# Fitting a nanobody to the E9imm peptide

How can a protein grip a surface where oily side chains lie among carboxylates? Covering the oily groups releases ordered water, but taking water away from a charge is costly unless something replaces it. This was the problem that the E9imm peptide posed for a 121-residue nanobody. All structures and binding effects here came from computation, and they may be mistaken.

Target sequence: MVDAAGVGRSEAVVLVQRIMDADYAAGSEADGWLDTLEGTLGCPSGYLSDLIFWPADGELSADEVVEKALAYRPVAL

Starting nanobody: QVQLQESGGGLVQPGGSLRLSCAASGRISNPLGMSWFRQAPGKEREFVAVAFVVGDRTFYADSVQGRFTVSRDDAKNTVYLQMNSLKPEDTAVYYCAIMTGITSPRRYAYWGQGTQVTVSS

This is the structural model for those sequences.
């Protein structure tokens, strides 16, 4: 499925994997990818980076990160 | 090729403060983060804090949350640990480490030699 930003689920997994592998020219490039992914996947700022860097349930694959981000549910107004 | 040098340790009274520094020399292409660990005599090395490069995120062990602050100076390849409200149980050798990958076994690729922190009245 491709959303309004043109980033599909498989492309999101690829970007998350690149962040996990430090496959970027600079940290600012990866920060931009995080911003794009958060907007595309519909999760709040910081949520995706927590899943990648500090997962509560242990290490996640890039696919699992995208799955959890897509399952995000707002808790309060 | 990459060397880490900690400094700023010493003897301090309970309630006092210290600021540790860890400078990296050599080239690290894309570090993911810089972290602090500590090891008290007769205990296993334990995680203290980490500062990630991407997302500008920091995380702390529960035992130091609210008392310690980790920060980075990327221009100097240096990570700092500001330790406030120190307690005798914070007495340990403090080590810094460089993260080069999220997953094991490459999570912590480089380690320093450590700096002693002693909190005693």
């Amino acid at each position: 499925m491709v959303d309004a930003a043109g980033v599909g689920r498989s492309e999101a997994v690829v970007l998350v994997q690149r962040i996990m592998d430090a496959d970027y020219a600079a940290g600012s490039e990866a920060d931009g990818w995080l911003d794009t992914l958060e907007g595309t996947l519909g999760c709040p700022s910081g949520y995706l980076s927590d899943l990648i860097f500090w997962p509560a349930d242990g290490e996640l694959s890039a696919d699992e990160v995208v799955e959890k981000a897509l399952a995000y549910r707002p808790v309060a107004l | 090729q990459v060397q880490l040098q900690e400094s700023g340790g010493g003897l301090v009274q309970p309630g006092g403060s210290l600021r540790l520094s860890c400078a990296a020399s050599g080239r690290i292409s894309n570090p993911l983060g810089m972290s602090w660990f500590r090891q008290a005599p007769g205990k296993e090395r334990e995680f203290v804090a980490v500062a990630f490069v991407v997302g500008d995120r920091t995380f702390y062990a529960d035992s130091v949350q609210g008392r310690f602050t980790v920060s980075r100076d990327d221009a100097k390849n240096t990570v700092y640990l500001q330790m406030n409200s120190l307690k005798p149980e914070d007495t340990a050798v403090y080590y810094c480490a460089i993260m080069t990958g999220i997953t094991s076994p490459r999570r912590y690729a480089y380690w320093g030699q450590g700096t002693q922190v002693t909190v005693s009245s």

Residues are numbered sequentially along each chain, not by an antibody scheme. Every mutation was in the nanobody, and each mutant was built from and compared with the reference, the best design up to that point.

## G55K

Gly55 sat in CDR2 of the starting nanobody, which had no reliable binding geometry from which to read contacts. With lysine there, predicted binding was much stronger, and this mutant became the reference.

Lys55 formed a salt bridge with the target's Asp35, lay against Asp31 and Leu34, and hydrogen-bonded to Asp31 through its backbone. Lysine probably suited this helix because its hydrocarbon stem could cover the leucine while its charged tip reached a carboxylate.

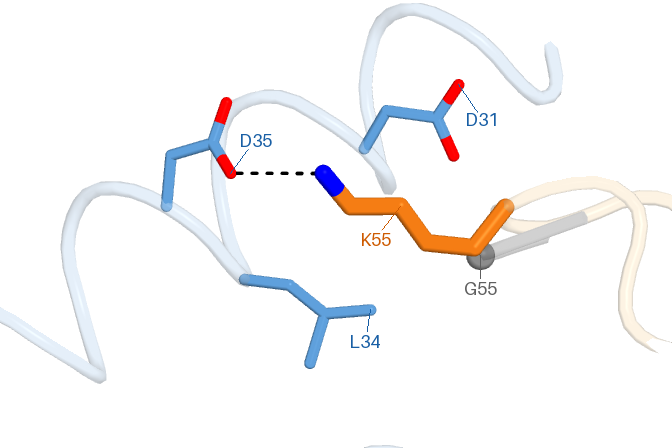
G55K beside target Asp31, Leu34 and Asp35, with the old side chain in gray, the new one in orange and target residues in blue. Throughout, dashed lines are the polar contacts of just the one model drawn; only those that persist from model to model count as bonds in the text.

## I102N

Ile102, in CDR3, nestled against the target's Met20, Ile52 and Phe53 and shared a backbone hydrogen bond with Met20. Asparagine was predicted to be neutral, so isoleucine stayed.

Asn102 kept both Met20 interactions and traded the other packing for a hydrogen bond to the backbone of Ile52. Elsewhere, nanobody Leu32 lost contact with target Tyr24. The polar gain may have roughly offset the hydrophobic losses.

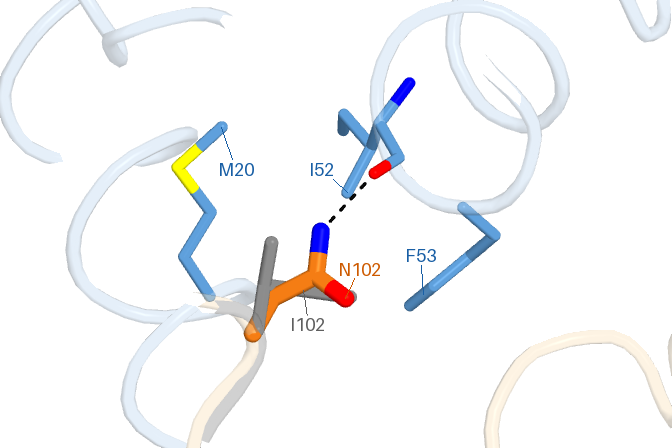
I102N with target Met20, Ile52 and Phe53.

## R106G

Arg106, also in CDR3, engaged the target's Asp21 through a salt bridge, a hydrogen bond to its backbone and close packing. Glycine was predicted to destabilize the complex severely and was discarded.

No dependable arrangement of the two chains emerged. Glycine removed the whole side chain and may have loosened the loop, so the damage could not be assigned to charge alone.

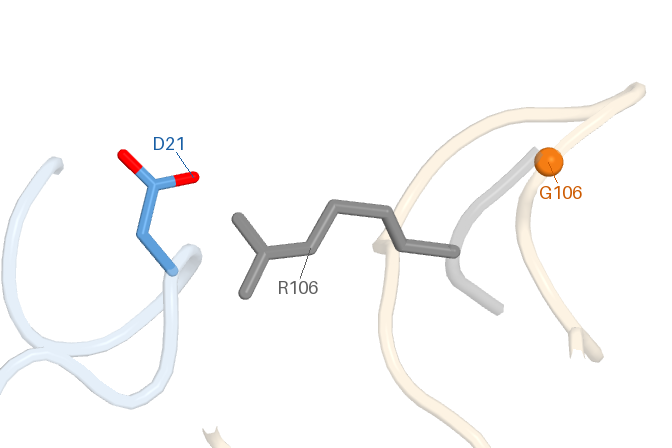
R106G, overlaid on the reference structure, with target Asp21.

## F59Y + T100Y

Phe59 in CDR2 rested on the target's Trp54, while Thr100 in CDR3 only grazed Asp21 and Ala22. The pair of tyrosines was predicted to be strongly deleterious, and the reference stood.

The model gave no trustworthy placement for this mutant. A large ring might have crowded position 100, but this result alone could not separate the two mutations.

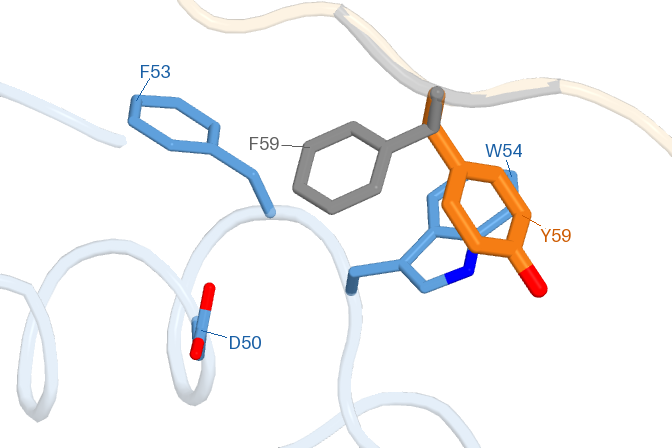
F59Y, overlaid on the reference structure, with target Asp50, Phe53 and Trp54.

## F59Y + I102M

Phe59, lying on the target's Trp54, was now changed along with Ile102, which touched Met20, Ile52 and Phe53. Predicted binding was stronger, and both mutations entered the reference.

Tyr59 hydrogen-bonded to the target's Asp50 and contacted Phe53 as well as Trp54, while Met102 preserved the isoleucine's interactions. Nanobody Ser104 gained hydrogen bonds to target Glu59, and nanobody Arg57 exchanged its hydrogen bond to target Ser49 for packing. Tyrosine plausibly suited the boundary between aromatic and acidic surface, although neither mutation was tested alone. Its presence here also cast suspicion on T100Y in the preceding mutant.

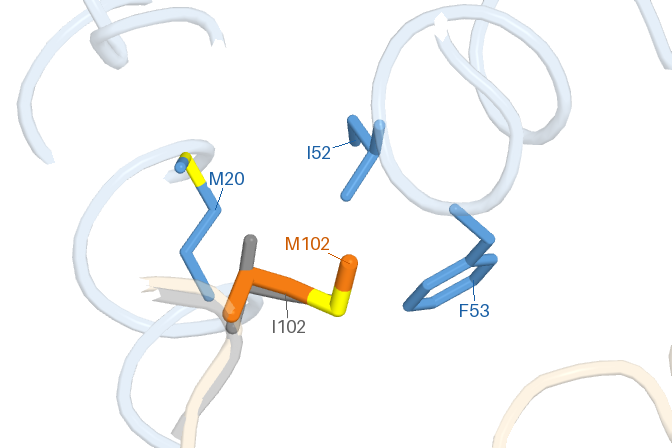
I102M with target Met20, Ile52 and Phe53.

## F52L

The nanobody's Phe52, in CDR2, leaned on the target's Phe53. Leucine gave weaker predicted binding and was not kept.

Leu52 still reached Phe53, but a branched side chain may have matched that ring less well than a flat aromatic one. In CDR1, Pro31 lost its backbone hydrogen bond to target Tyr24, while Asn30 gained a bond to the backbone of target Ala22.

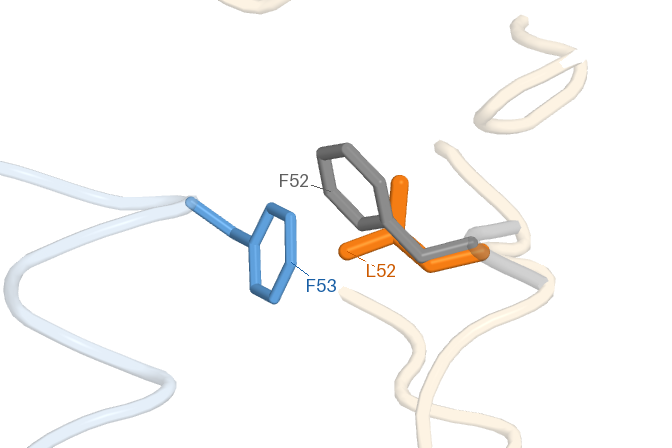
F52L with target Phe53.

## V50I

Val50, in CDR2, had no persistent contact with the target. Isoleucine left predicted binding essentially unchanged, and valine remained.

Ile50 made no lasting contact either, so the extra carbon apparently found nothing useful to cover.

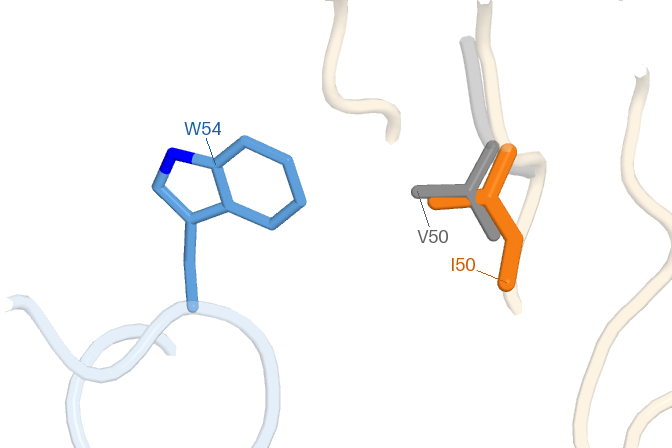
V50I with target Trp54.

## Y59V

Tyr59 joined a hydrogen bond to the target's Asp50 with packing against Phe53 and Trp54. Predicted binding was far weaker with valine, which was rejected.

Val59 retained only the Trp54 contact. Nanobody Arg57 also slipped off target Ser49, although Thr103 in CDR3 began touching target Glu59. Valine lacked both the ring and the hydroxyl, which probably explained the loss.

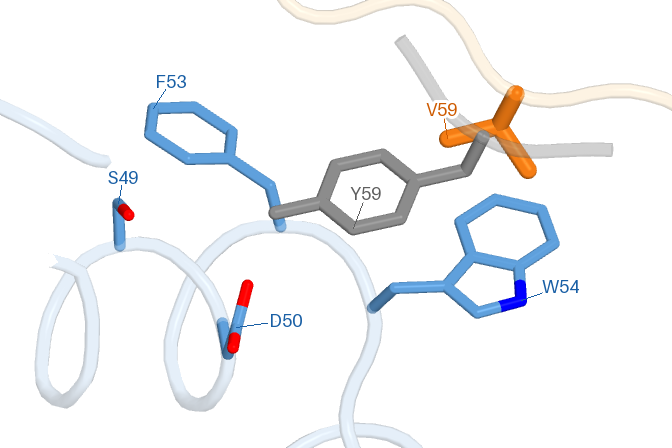
Y59V with target Ser49, Asp50, Phe53 and Trp54.

## V54P

Val54, in CDR2, fitted against the target's Tyr24, Ala30 and Phe53. Proline was predicted to destabilize the complex greatly, so the reference was unchanged.

The mutant had no well-defined binding mode. Proline restricts the backbone and lacks an amide hydrogen, so it may have distorted the loop that also carried Lys55.

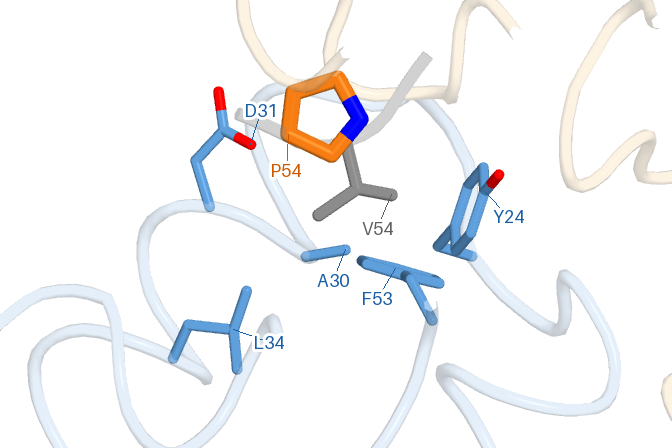
V54P, overlaid on the reference structure, with target Tyr24, Ala30, Leu34 and Phe53.

## N30D

Asn30, in CDR1, lay against the target's Tyr24 and hydrogen-bonded to its backbone. The predicted effect of aspartate was neutral, and asparagine was retained.

Asp30 merely brushed target Ala22, Tyr24, Ala25 and Ala26. Losing the hydrogen bond at no evident cost suggested that this loop contact contributed little.

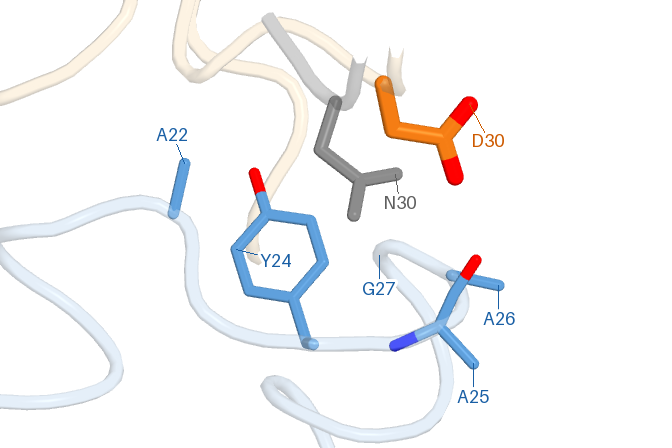
N30D with target Ala22, Tyr24, Ala25 and Ala26.

## Y59K + S104H

Tyr59 contacted the target's Asp50, Phe53 and Trp54, and Ser104 in CDR3 hydrogen-bonded to Glu59 through both backbone and side chain. The combination was predicted to be highly deleterious and was dropped.

Lys59 formed a salt bridge with Asp50 and stayed on Trp54 but lost Phe53, while His104 scarcely reached Glu59. Small gains elsewhere, including nanobody Val54 touching target Leu34, did not compensate. Either mutation could have been responsible, but a new salt bridge evidently guaranteed nothing.

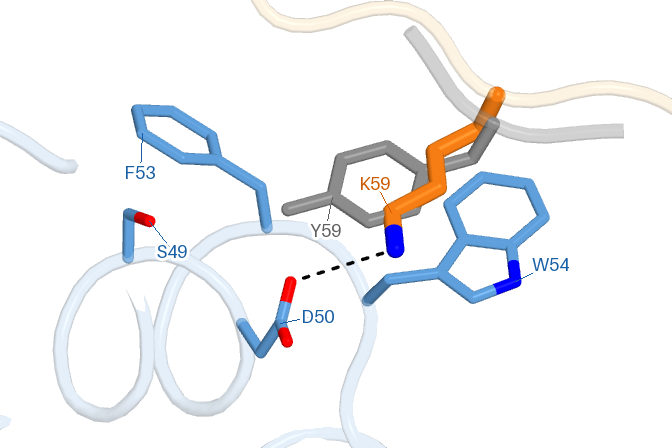
Y59K with target Ser49, Asp50, Phe53 and Trp54.

## S104D

This time Ser104, with its hydrogen bonds to the target's Glu59, was changed alone. Aspartate made predicted binding much weaker, and serine stayed.

No reliable complex was obtained. A carboxylate had replaced a hydrogen-bond donor facing another carboxylate, so repulsion was a likely cause.

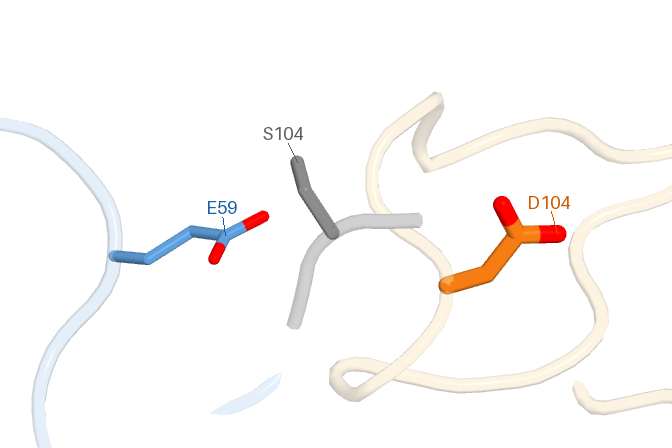
S104D with target Glu59.

## R106Y

In the current reference, Arg106 held a salt bridge to the target's Asp21. Tyrosine was predicted to be neutral, and arginine was left in place.

Tyr106 had no stable target contact. Nanobody Ser104 lost its bonds to target Glu59, while nanobody Leu32 picked up target Ala22. The salt bridge therefore looked dispensable. Compared with glycine, a substantial side chain may have preserved the loop's shape, though the two were tested in different references.

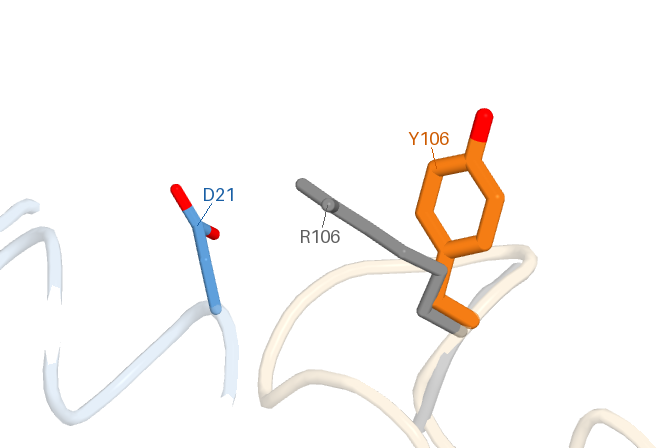
R106Y with target Asp21.

## K55Y

Lys55 lay across the target's Asp31 and Leu34, bonding to Asp31 through its backbone and pairing its charge with Asp35. Tyrosine was predicted to destabilize the complex and was not adopted.

Tyr55 kept the packing and the backbone bond, and it hydrogen-bonded to the Asp35 side chain and the backbones of Asp31 and Asp35. These neutral bonds apparently fell short of replacing a positive charge on this acidic helix.

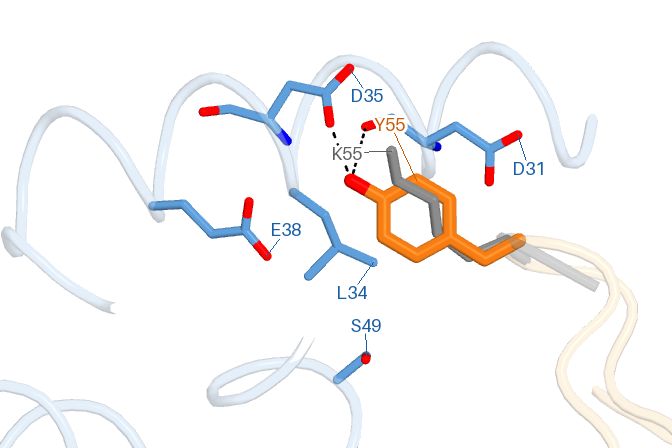
K55Y with target Asp31, Leu34, Asp35, Glu38 and Ser49.

## K55L

Lys55, the partner of target Asp31, Leu34 and Asp35, was next exchanged for leucine. Predicted binding became far weaker, so lysine remained.

Leu55 preserved the packing and backbone bond but offered Asp35 nothing, and nanobody Arg57 lost its packing on target Ser49. The series suggested that a positive charge served best here, a neutral hydrogen bond less well, and hydrocarbon alone poorly.

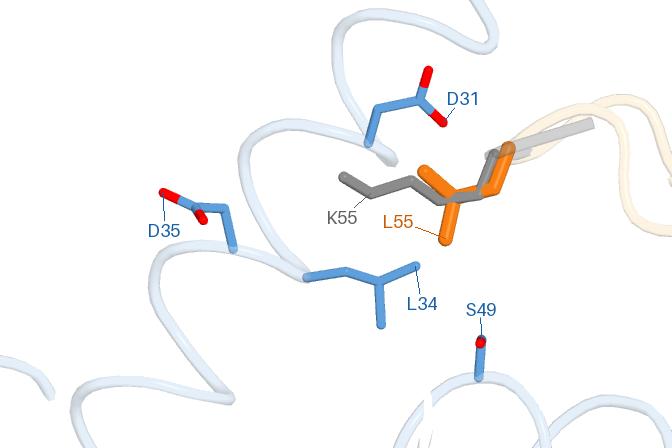
K55L with target Asp31, Leu34, Asp35 and Ser49.

## F52Y

Phe52, resting against the target's Phe53, was replaced by tyrosine. Predicted binding was about the same, and phenylalanine was kept.

Tyr52 maintained that contact, although nanobody Ser104 lost its backbone bond to target Glu59. Together with the leucine result, this suggested that the ring mattered and a hydroxyl added little.

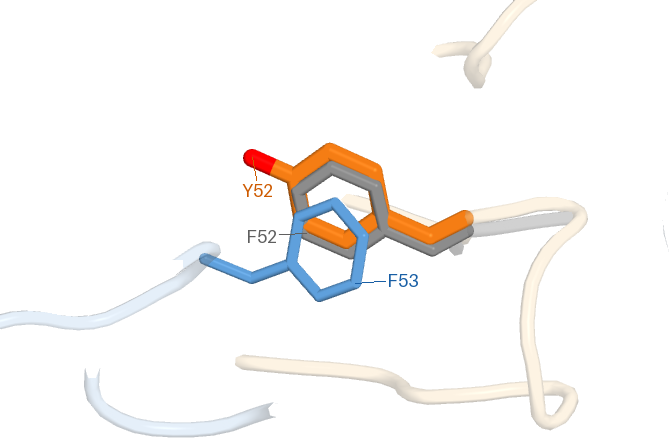
F52Y with target Phe53.

## V54W

Val54 occupied the space bordered by the target's Tyr24, Ala30 and Phe53. Tryptophan was predicted to be severely deleterious and was set aside.

The nanobody no longer settled into a credible position. The indole was probably too large for this space. With proline also disfavored, the position seemed sensitive to both size and backbone shape.

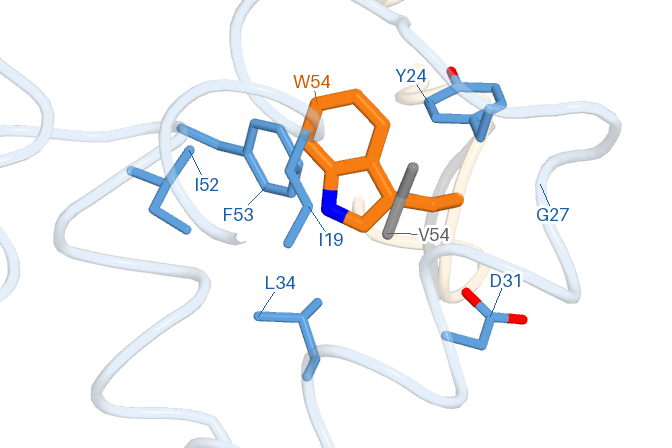
V54W, overlaid on the reference structure, with target Ile19, Tyr24, Leu34, Ile52 and Phe53.

## P31L

Pro31, in CDR1, hydrogen-bonded through its backbone to the target's Tyr24. Leucine was predicted to be beneficial, and this mutant became the reference.

Leu31 kept that bond without adding a contact of its own. Its neighbor Asn30 moved from Tyr24 to hydrogen-bond with the backbones of target Asp21 and Ala22, and nanobody Leu32 came to rest on Ala22. The benefit was probably indirect, with the removal of proline letting CDR1 rearrange.

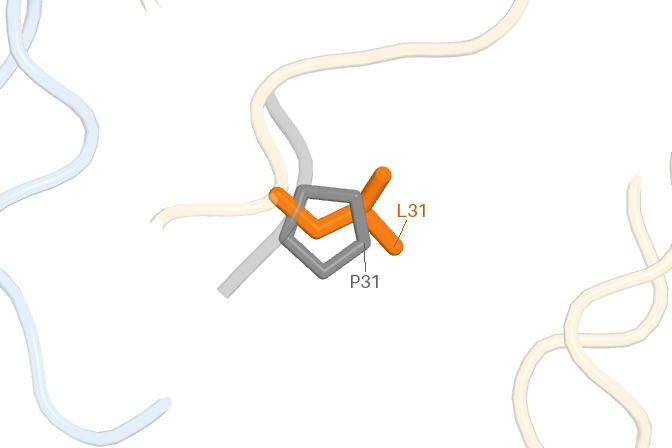
Close-up of P31L, with no target residue near enough to be drawn.

## What the predictions favored

The best design carried P31L + G55K + F59Y + I102M. Its predicted binding was far stronger than that of the start, and its interface was modelled with confidence.

Final nanobody: QVQLQESGGGLVQPGGSLRLSCAASGRISNLLGMSWFRQAPGKEREFVAVAFVVKDRTYYADSVQGRFTVSRDDAKNTVYLQMNSLKPEDTAVYYCAIMTGMTSPRRYAYWGQGTQVTVSS

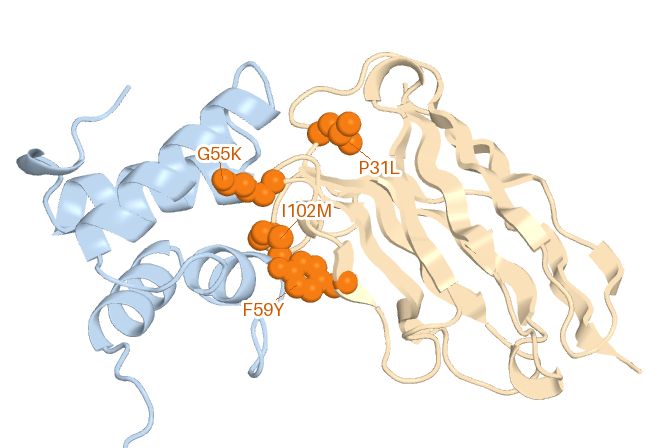
The whole final complex, with the target in pale blue, the nanobody in pale orange and side chains differing from the start as orange spheres.

The predictions favored a hydrophobic center built around the target's Phe53 and Trp54. On the nanobody, this meant an aromatic ring at 52, a compact valine at 54, and tyrosine at 59, where the hydroxyl also reached target Asp50. Position 102 was more forgiving, with isoleucine, asparagine and methionine all keeping the backbone bond to target Met20. In CDR1, leucine was preferred to proline at 31.

Around this center, the predictions favored positive charges and hydrogen-bond donors facing the target's acids, most clearly Lys55 against Asp35. Ser104 served target Glu59, and arginines 57, 106 and 107 paired with target Asp50, Asp21 and Glu59, although tyrosine could stand in at 106.

The modelled results argued against leucine at 52, proline or tryptophan at 54, uncharged replacements for Lys55, valine at 59, aspartate at 104, glycine at 106 and, less certainly, tyrosine at 100.